Side-chain replacements in a nanobody against an LL-H family phage holin

The target was a phage holin of the LL-H family, or possibly one domain of it: MEMEPWLQTLLTILGTILASSGFWAYIQERSKRKAAENKHNNLETQMLIGLAHDRIIYLGMAYIERGYITQDEYENLYEYLYKPYEKLGGNGSAKRIMTEVDQLAIHKSTYNA

The starting binder was a nanobody: QVQLVESGGGLVQAGDSLRLACAASGITAEDSARGWFRQAPGKEREYIARILGLSGSTYYADSVKGRYTISRDNAKNTAYLQMNSLKPEDTANYYCAAKDTRRRPRPGNEFDYWGQGTQVTVSS

A model of the two together, with the target as the first chain:
């Protein structure tokens, strides 16, 4: 029974690779690294949501106590904090605070005042 | 449909007190900021006071601070403006307004709904 020499060599190489414990250890290590990377990204997102939540409440309550907000302060709070926070799945008390801030009067921003 | 109806206006003498009411329908007290404005003949409309929907925090223009008090009764869906120590300068048409908090967040001093107004006249 004769086989093409190159085909027999190719099948032997593939068979050796697939039977290799090193090959499967490599695949497992790559899968483990990807899982750890995803967990790290998940934790970063949770941290960012938590930090944004805290910052939105802190600033919002300060503006509510003051009784007004400036255009620049509103842009910072809404465009750079609340909108990304909401898109990342944030909700709860920060949404209620933002709703209250939307009811405040807007004053002109004064650079030194 | 949101409707605001002012009442309680009238003719009073300087030093008197008067309480305005603003009955609302079509929106709850918690879903809106309520405000009072006034316009004297030949003048631009002037902000007086507002009360926030969730917290009930109150804010006043400097011109009326210490003399006017805004409040609300959520069960009656009614906002009030208590005006004390009235002066002839307070003579104006008084308007109730509401800002709908169910809408998209938006900056500004604009209110969404307005009443027809109630006249307050303070004689010397």
């Amino acid at each position: 029974m004769e086989m093409e020499p190159w085909l027999q060599t190719l099948l032997t190489i593939l068979g050796t690779i697939l039977a290799s414990s090193g090959f499967w250890a490599y695949i497992q290590e790559r899968s483990k690294r990807k899982a750890a990377e995803n967990k790290h990204n998940n934790l970063e997102t949770q941290m960012l949501i938590g930090l944004a939540h805290d910052r939105i409440i802190y600033l919002g309550m300060a503006y509510i106590e003051r009784g007004y907000i400036t255009q620049d302060e509103y842009e910072n709070l809404y465009e750079y904090l609340y909108k990304p926070y909401e898109k990342l799945g944030g909700n709860g008390s920060a949404k209620r605070i933002m709703t209250e801030v939307d009811q405040l009067a807007i004053h002109k921003s004064t650079y030194n005042a | 449909q949101v409707q605001l109806v002012e009442s309680g206006g009238g003719l009073v003498q300087a030093g008197d007190s008067l309480r305005l009411a603003c009955a609302a329908s079509g929106i709850t007290a918690e879903d809106s900021a309520r405000g009072w404005f006034r316009q004297a003949p030949g003048k631009e409309r002037e902000y007086i006071a507002r009360i926030l929907g969730l917290s009930g925090s109150t804010y006043y223009a400097d011109s009326v601070k210490g003399r006017y008090t805004i409040s609300r009764d959520n069960a009656k869906n009614t906002a009030y403006l208590q005006m004390n120590s009235l002066k002839p300068e307070d003579t104006a048409n008084y308007y109730c307004a509401a800002k709908d908090t169910r809408r998209r967040p938006r900056p500004g001093n604009e209110f969404d709904y307005w009443g027809q107004g109630t006249q307050v006249t303070v004689s010397s």

The site centred on a helical stretch of the target from R96 to Q103 and the loop after it, L104 to I106, joined by target I64, G67, Y74 and Y78. The nanobody met it mainly through two loops, CDR2 and CDR3. Numbering is sequential along each chain rather than by an antibody scheme, and residues belong to the binder unless marked as the target's.

All structures and binding effects described here, however plausible, were computed and not measured. Each mutant was made from, and compared with, the best design so far, called the working design.

R50H replaced an arginine that hydrogen-bonded to the backbone of target Q103 and rested against target A105. The mutant outperformed the starting design in silico and became the working design. Histidine kept the bond, while G108 gained a main-chain hydrogen bond with target L104 and N109 lost its hold on target I106. The shorter side chain may have let CDR3 settle differently against the target loop.

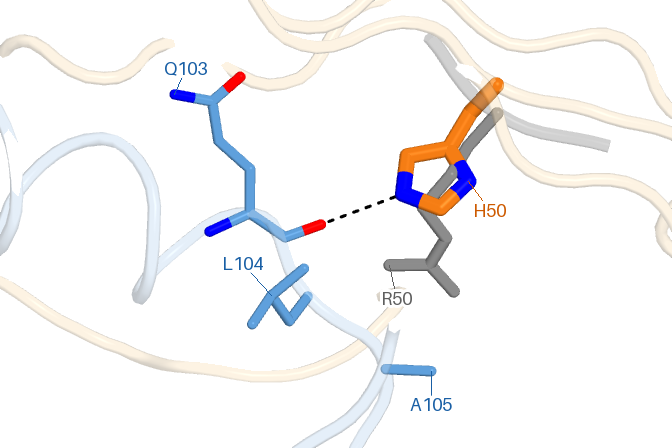
R50H beside target Q103, L104 and A105, with the old side chain gray, the new one orange and target residues blue. Only one of the repeated predictions is pictured each time, with dashes for its possible hydrogen bonds; a bond that most other predictions lack is treated as absent in the text.

S55D+P107Y changed a serine hydrogen-bonded to target E100 and a proline lying against target Y74 and I106. The pair was predicted to be very harmful. No reliable pose emerged. Aspartate might repel the glutamate, but its effect could not be separated from the tyrosine's.

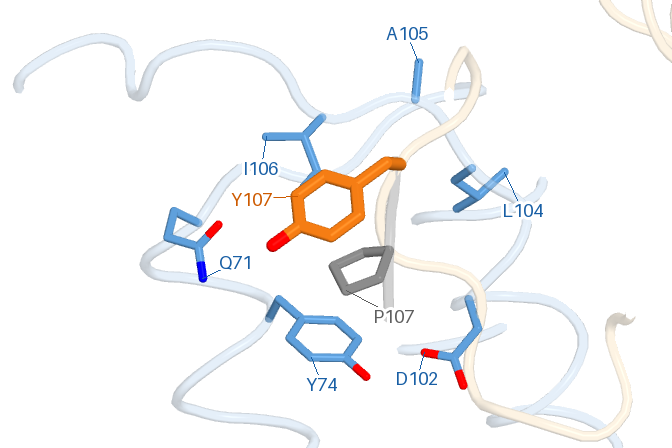
P107Y, laid onto the earlier design's pose, near target Y74, D102, L104 and I106.

Y59N removed a CDR2 tyrosine that bonded to the backbone of target I64 and touched target G67 and L104. It scored far below the working design. The binding geometry was uncertain, but asparagine probably lacked the reach and broad surface of the ring.

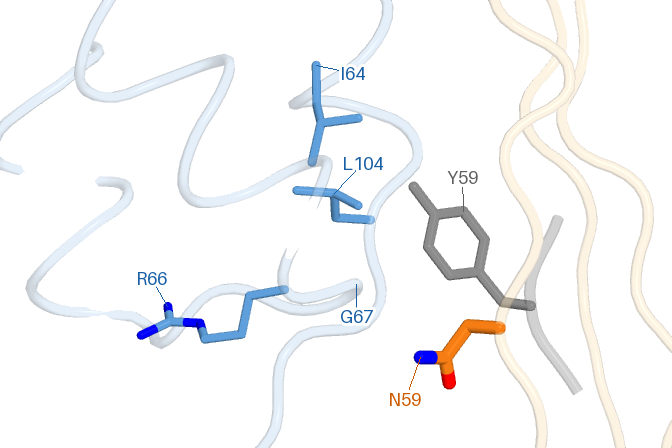
Y59N with target I64, R66, G67 and L104.

S55R altered the serine that held target E100 through both backbone and side chain. It was computed to be strongly unfavorable, and the complex could not be modelled with confidence. An opposite charge was apparently no substitute for a small hydroxyl at close range.

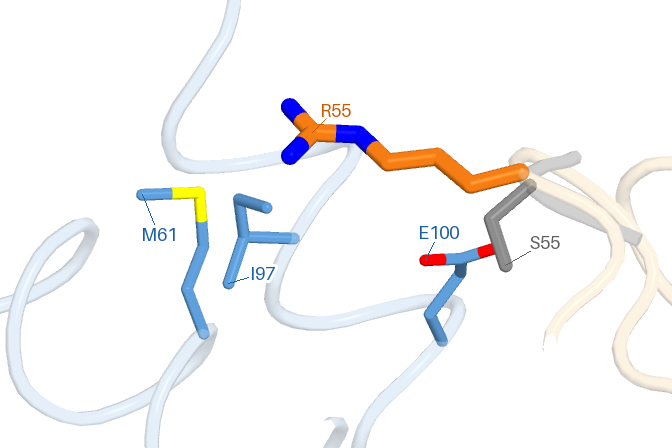
S55R with target M61, I97 and E100.

L54N replaced a CDR2 leucine that lay against target R96 and E100, its backbone bonded to the latter. The mutant underperformed badly in silico and had no dependable pose. Charged residues have nonpolar stems, which leucine may have covered better than a polar amide could.

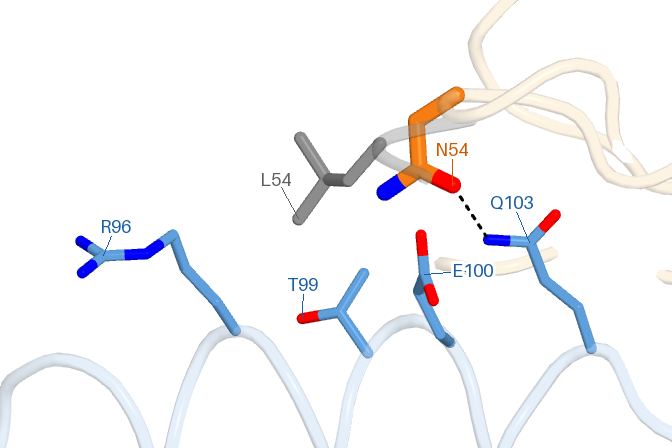
L54N with target R96, T99, E100 and Q103.

L52Y+N109F changed a leucine in contact with target E100 and Q103 and an asparagine touching target A105. It scored far below the working design. Its placement was unresolved, so crowding by either aromatic ring remained a conjecture.

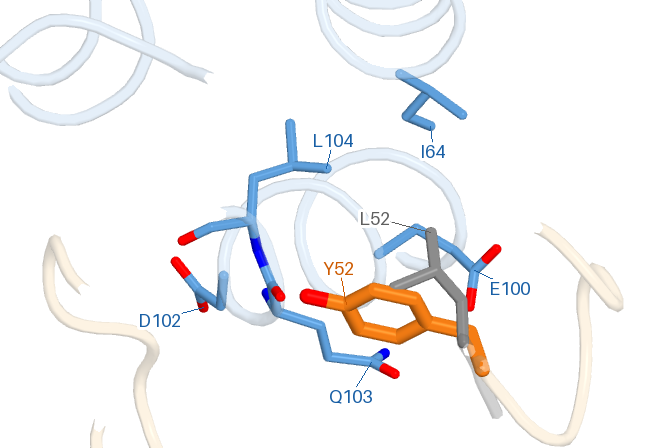
L52Y, laid onto the earlier design's pose, near target I64, E100, Q103 and L104.

G53S added a side chain to a CDR2 glycine whose backbone bonded to target Q103. The replacement was predicted to be helpful and was carried forward. Serine preserved that bond and also engaged the same glutamine through its hydroxyl, which likely accounted for the gain at little cost in space.

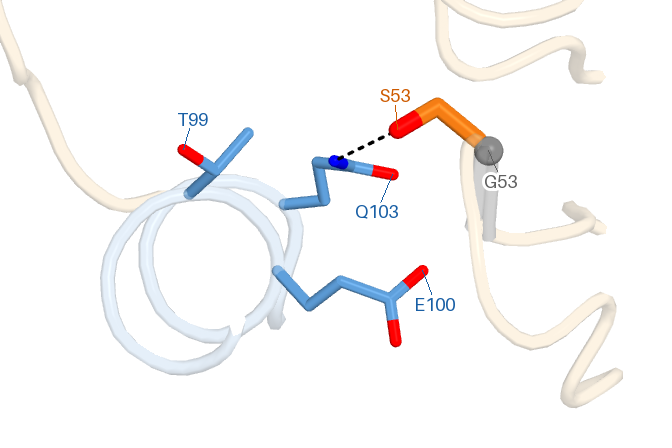
G53S with target T99, E100 and Q103.

A33L+R106S altered a CDR1 alanine seated against target Q103 and a CDR3 arginine that only grazed target Y74 and D102. The combination was computed to be highly unfavorable and gave no trustworthy pose. Leucine may have crowded the glutamine, although neither replacement was tested alone.

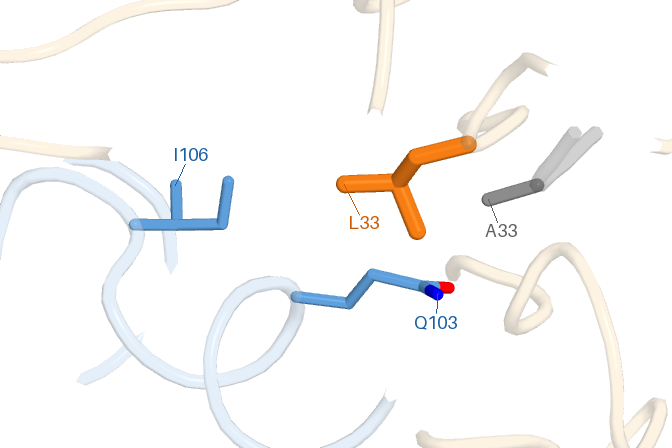
A33L with target Q103 and I106.

H50F+Y59N replaced the histidine bonded to the backbone of target Q103 and the tyrosine contacting target I64, G67 and L104. It underperformed the working design in silico by a wide margin. F50 lay against target G67 and L104, while N59 touched target G67 and bonded to the backbone of target R66. These contacts apparently did not make up for the original hydrogen bonds, and CDR3 also lost packing against target T99 and Y78. Since Y59N had fared badly alone, the phenylalanine's share was unclear.

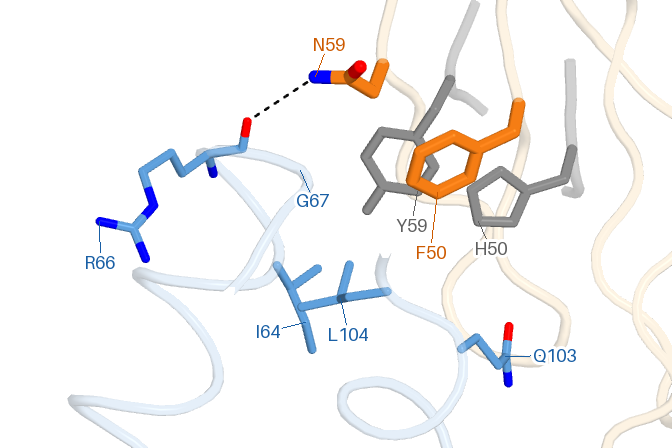
H50F+Y59N with target I64, R66, G67, Q103 and L104.

R106K+P107R changed the arginine skimming target Y74 and D102 and the proline against target Y74 and I106. It was predicted to be harmless but no better, and was not adopted. Neither new residue held a steady contact, and K99 and G108 lost their bonds to the target backbone. In possible compensation, N109 regained its bond to target I106, while P105 shifted from target Y78 to target D102.

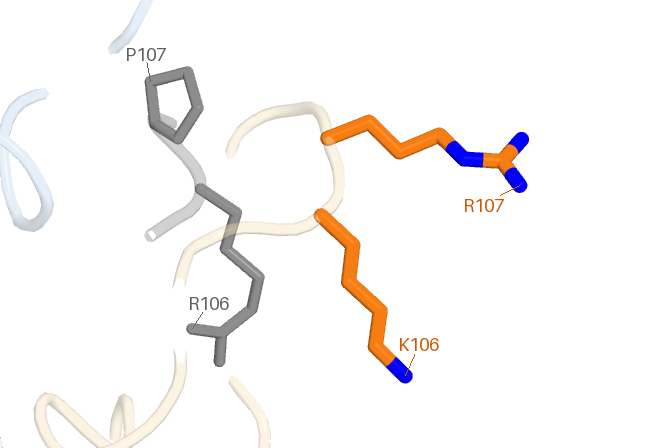
R106K+P107R, with the old binder laid onto the new pose and no target residue close enough to draw.

S53L+N109Y replaced the serine bonded to target Q103 and the asparagine beside target A105. The mutant scored far below the working design and could not be placed reliably. Loss of the hydroxyl or added bulk at either position could have been responsible.

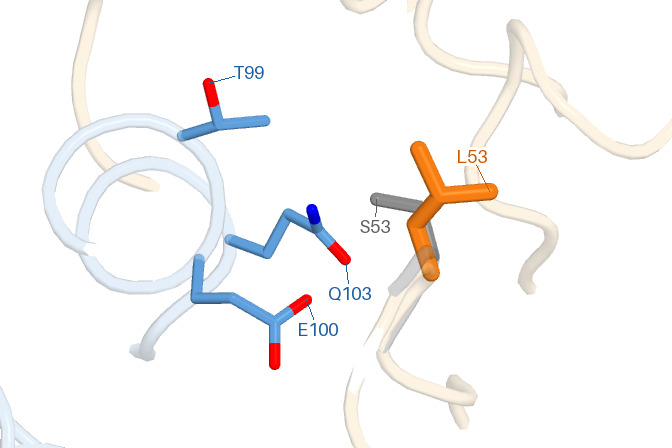
S53L with target T99, E100 and Q103.

Y59I+G108W altered the tyrosine spanning target I64, G67 and L104 and the glycine paired through its main chain with target L104. It was computed to be strongly unfavorable. Isoleucine retained only the contact with target G67, and tryptophan lay against target Y74 and I106 without the main-chain bond. The new nonpolar contact seemingly did not repay the hydrogen bonds lost at both positions.

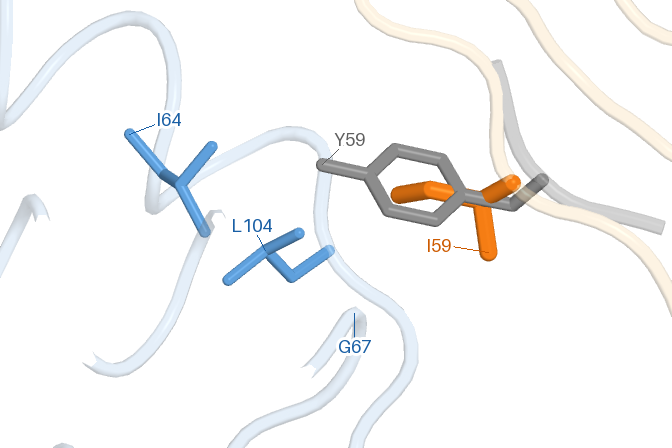
Y59I with target I64, G67 and L104.

L52I+G108L changed the leucine against target E100 and Q103 and the glycine bonded to target L104. This pair was predicted to be very harmful, with no well-defined pose. Branching nearer the backbone at 52 or a side chain at 108 might have disturbed a close fit.

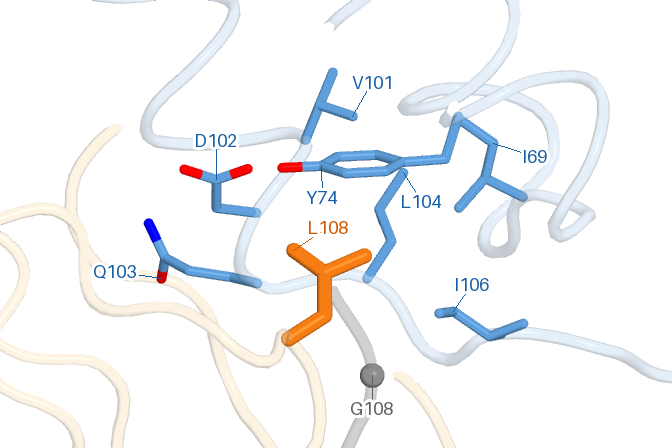
G108L near target I69, Y74, L104 and I106.

S57V+R106G replaced two residues with only glancing contacts, the serine near target I64 and the arginine near target Y74 and D102. It scored above the working design and took its place. Valine now packed against target I64, while glycine remained peripheral. L54 reached target T99, P107 reached target I69, and P105 traded target Y78 for target D102. A better nonpolar match at 57, a more pliable CDR3, or both could explain the gain.

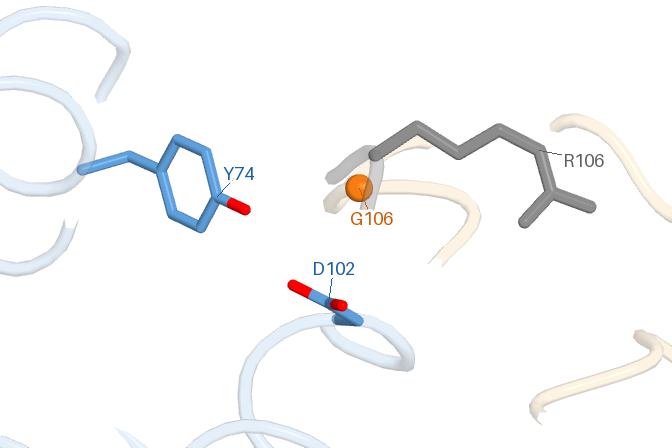
R106G with target Y74 and D102.

S53L, this time alone, replaced the serine whose backbone and hydroxyl both engaged target Q103. It underperformed severely in silico. The leucine backbone bonded to target E100 and Q103, but the side-chain bond was gone, as were the contacts of T101 with target T99 and P105 with target D102. Together with G53S, this suggested a position suited to a small hydrogen-bonding group.

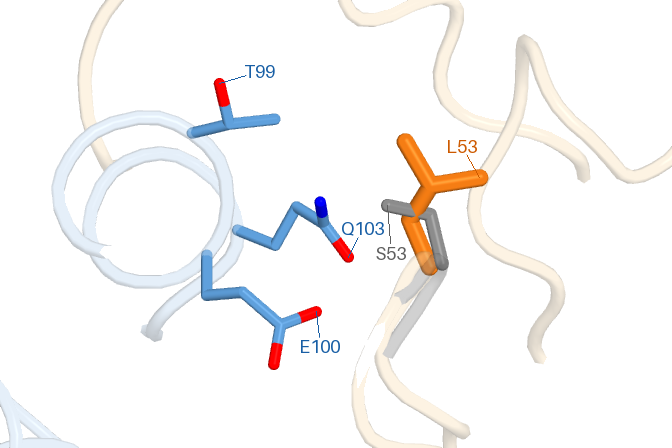
S53L beside target T99, E100 and Q103.

S55T+R104F changed the serine bonded to target E100 and a CDR3 arginine that hydrogen-bonded to target Y74, leaned on target Y78 and formed a salt bridge with target D102. The mutant scored about level with the working design, which was retained. Threonine preserved the bonds to the glutamate and added packing. Phenylalanine spread across target Y78, Y82, K95, M98, T99 and D102, perhaps offsetting the lost polar interactions, though the two replacements could also have masked each other.

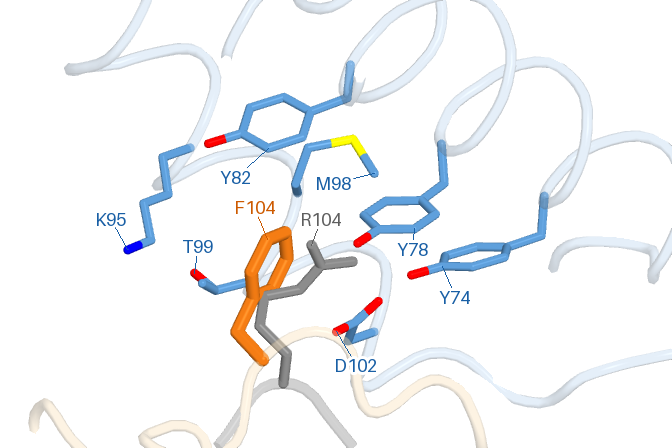
R104F near target Y74, Y78, Y82, M98 and D102.

L54V shortened the leucine that now covered target R96, T99 and E100. It was computed to be unfavorable. Valine kept the backbone bond and packing at target E100 but lost the other two residues, probably for lack of reach.

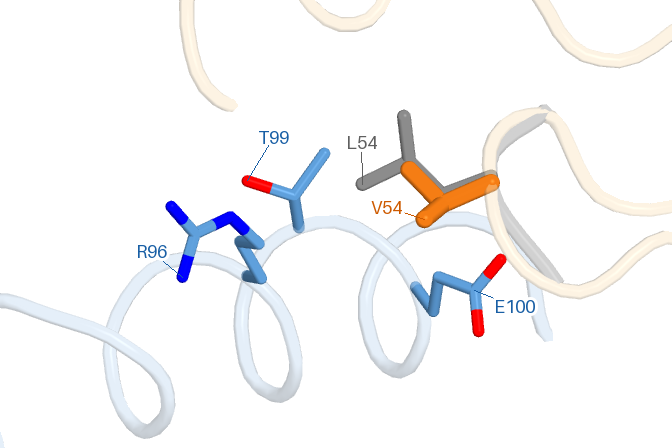
L54V with target R96, T99 and E100.

L54E put an acid in place of the same leucine over target R96, T99 and E100. It was predicted to be harmful. Glutamate kept the backbone bond and still touched target R96 and E100, but lost target T99 and formed no salt bridge with the arginine. A charge beside target E100 likely suited this spot less than a hydrocarbon.

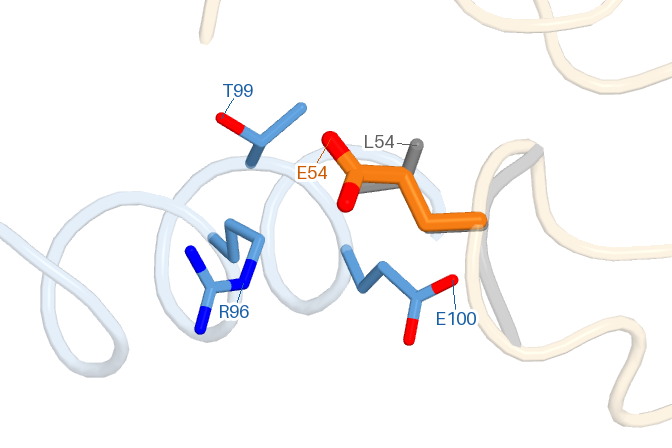
L54E with target R96, T99 and E100.

The best design overall carried R50H+G53S+S57V+R106G, scored far above the start and had a confidently predicted interface: QVQLVESGGGLVQAGDSLRLACAASGITAEDSARGWFRQAPGKEREYIAHILSLSGVTYYADSVKGRYTISRDNAKNTAYLQMNSLKPEDTANYYCAAKDTRRRPGPGNEFDYWGQGTQVTVSS

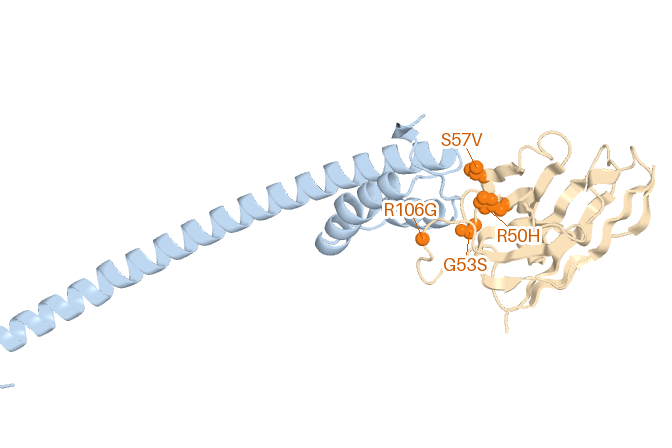
The final complex, with the target pale blue, the binder pale orange and side chains that differ from the start as orange spheres.

The predictions favored a binder whose CDR2 fitted closely around target E100 and Q103. That meant small hydroxyl residues at 53 and 55, leucine at 54 to cover target R96, T99 and E100, and histidine at 50 to bond to the target backbone. Tyrosine at 59 held the patch formed by target I64, G67 and L104, with valine at 57 alongside. A33, L52 and G108 appeared best left alone, although they were changed only in pairs. In CDR3, positions 104, 106 and 107 accepted different chemistry in some combinations. The predictions disfavored bulk at 53, charge at 55, shorter or polar residues at 54, loss of the tyrosine at 59, and new packing gained at the expense of hydrogen bonds to the target's backbone.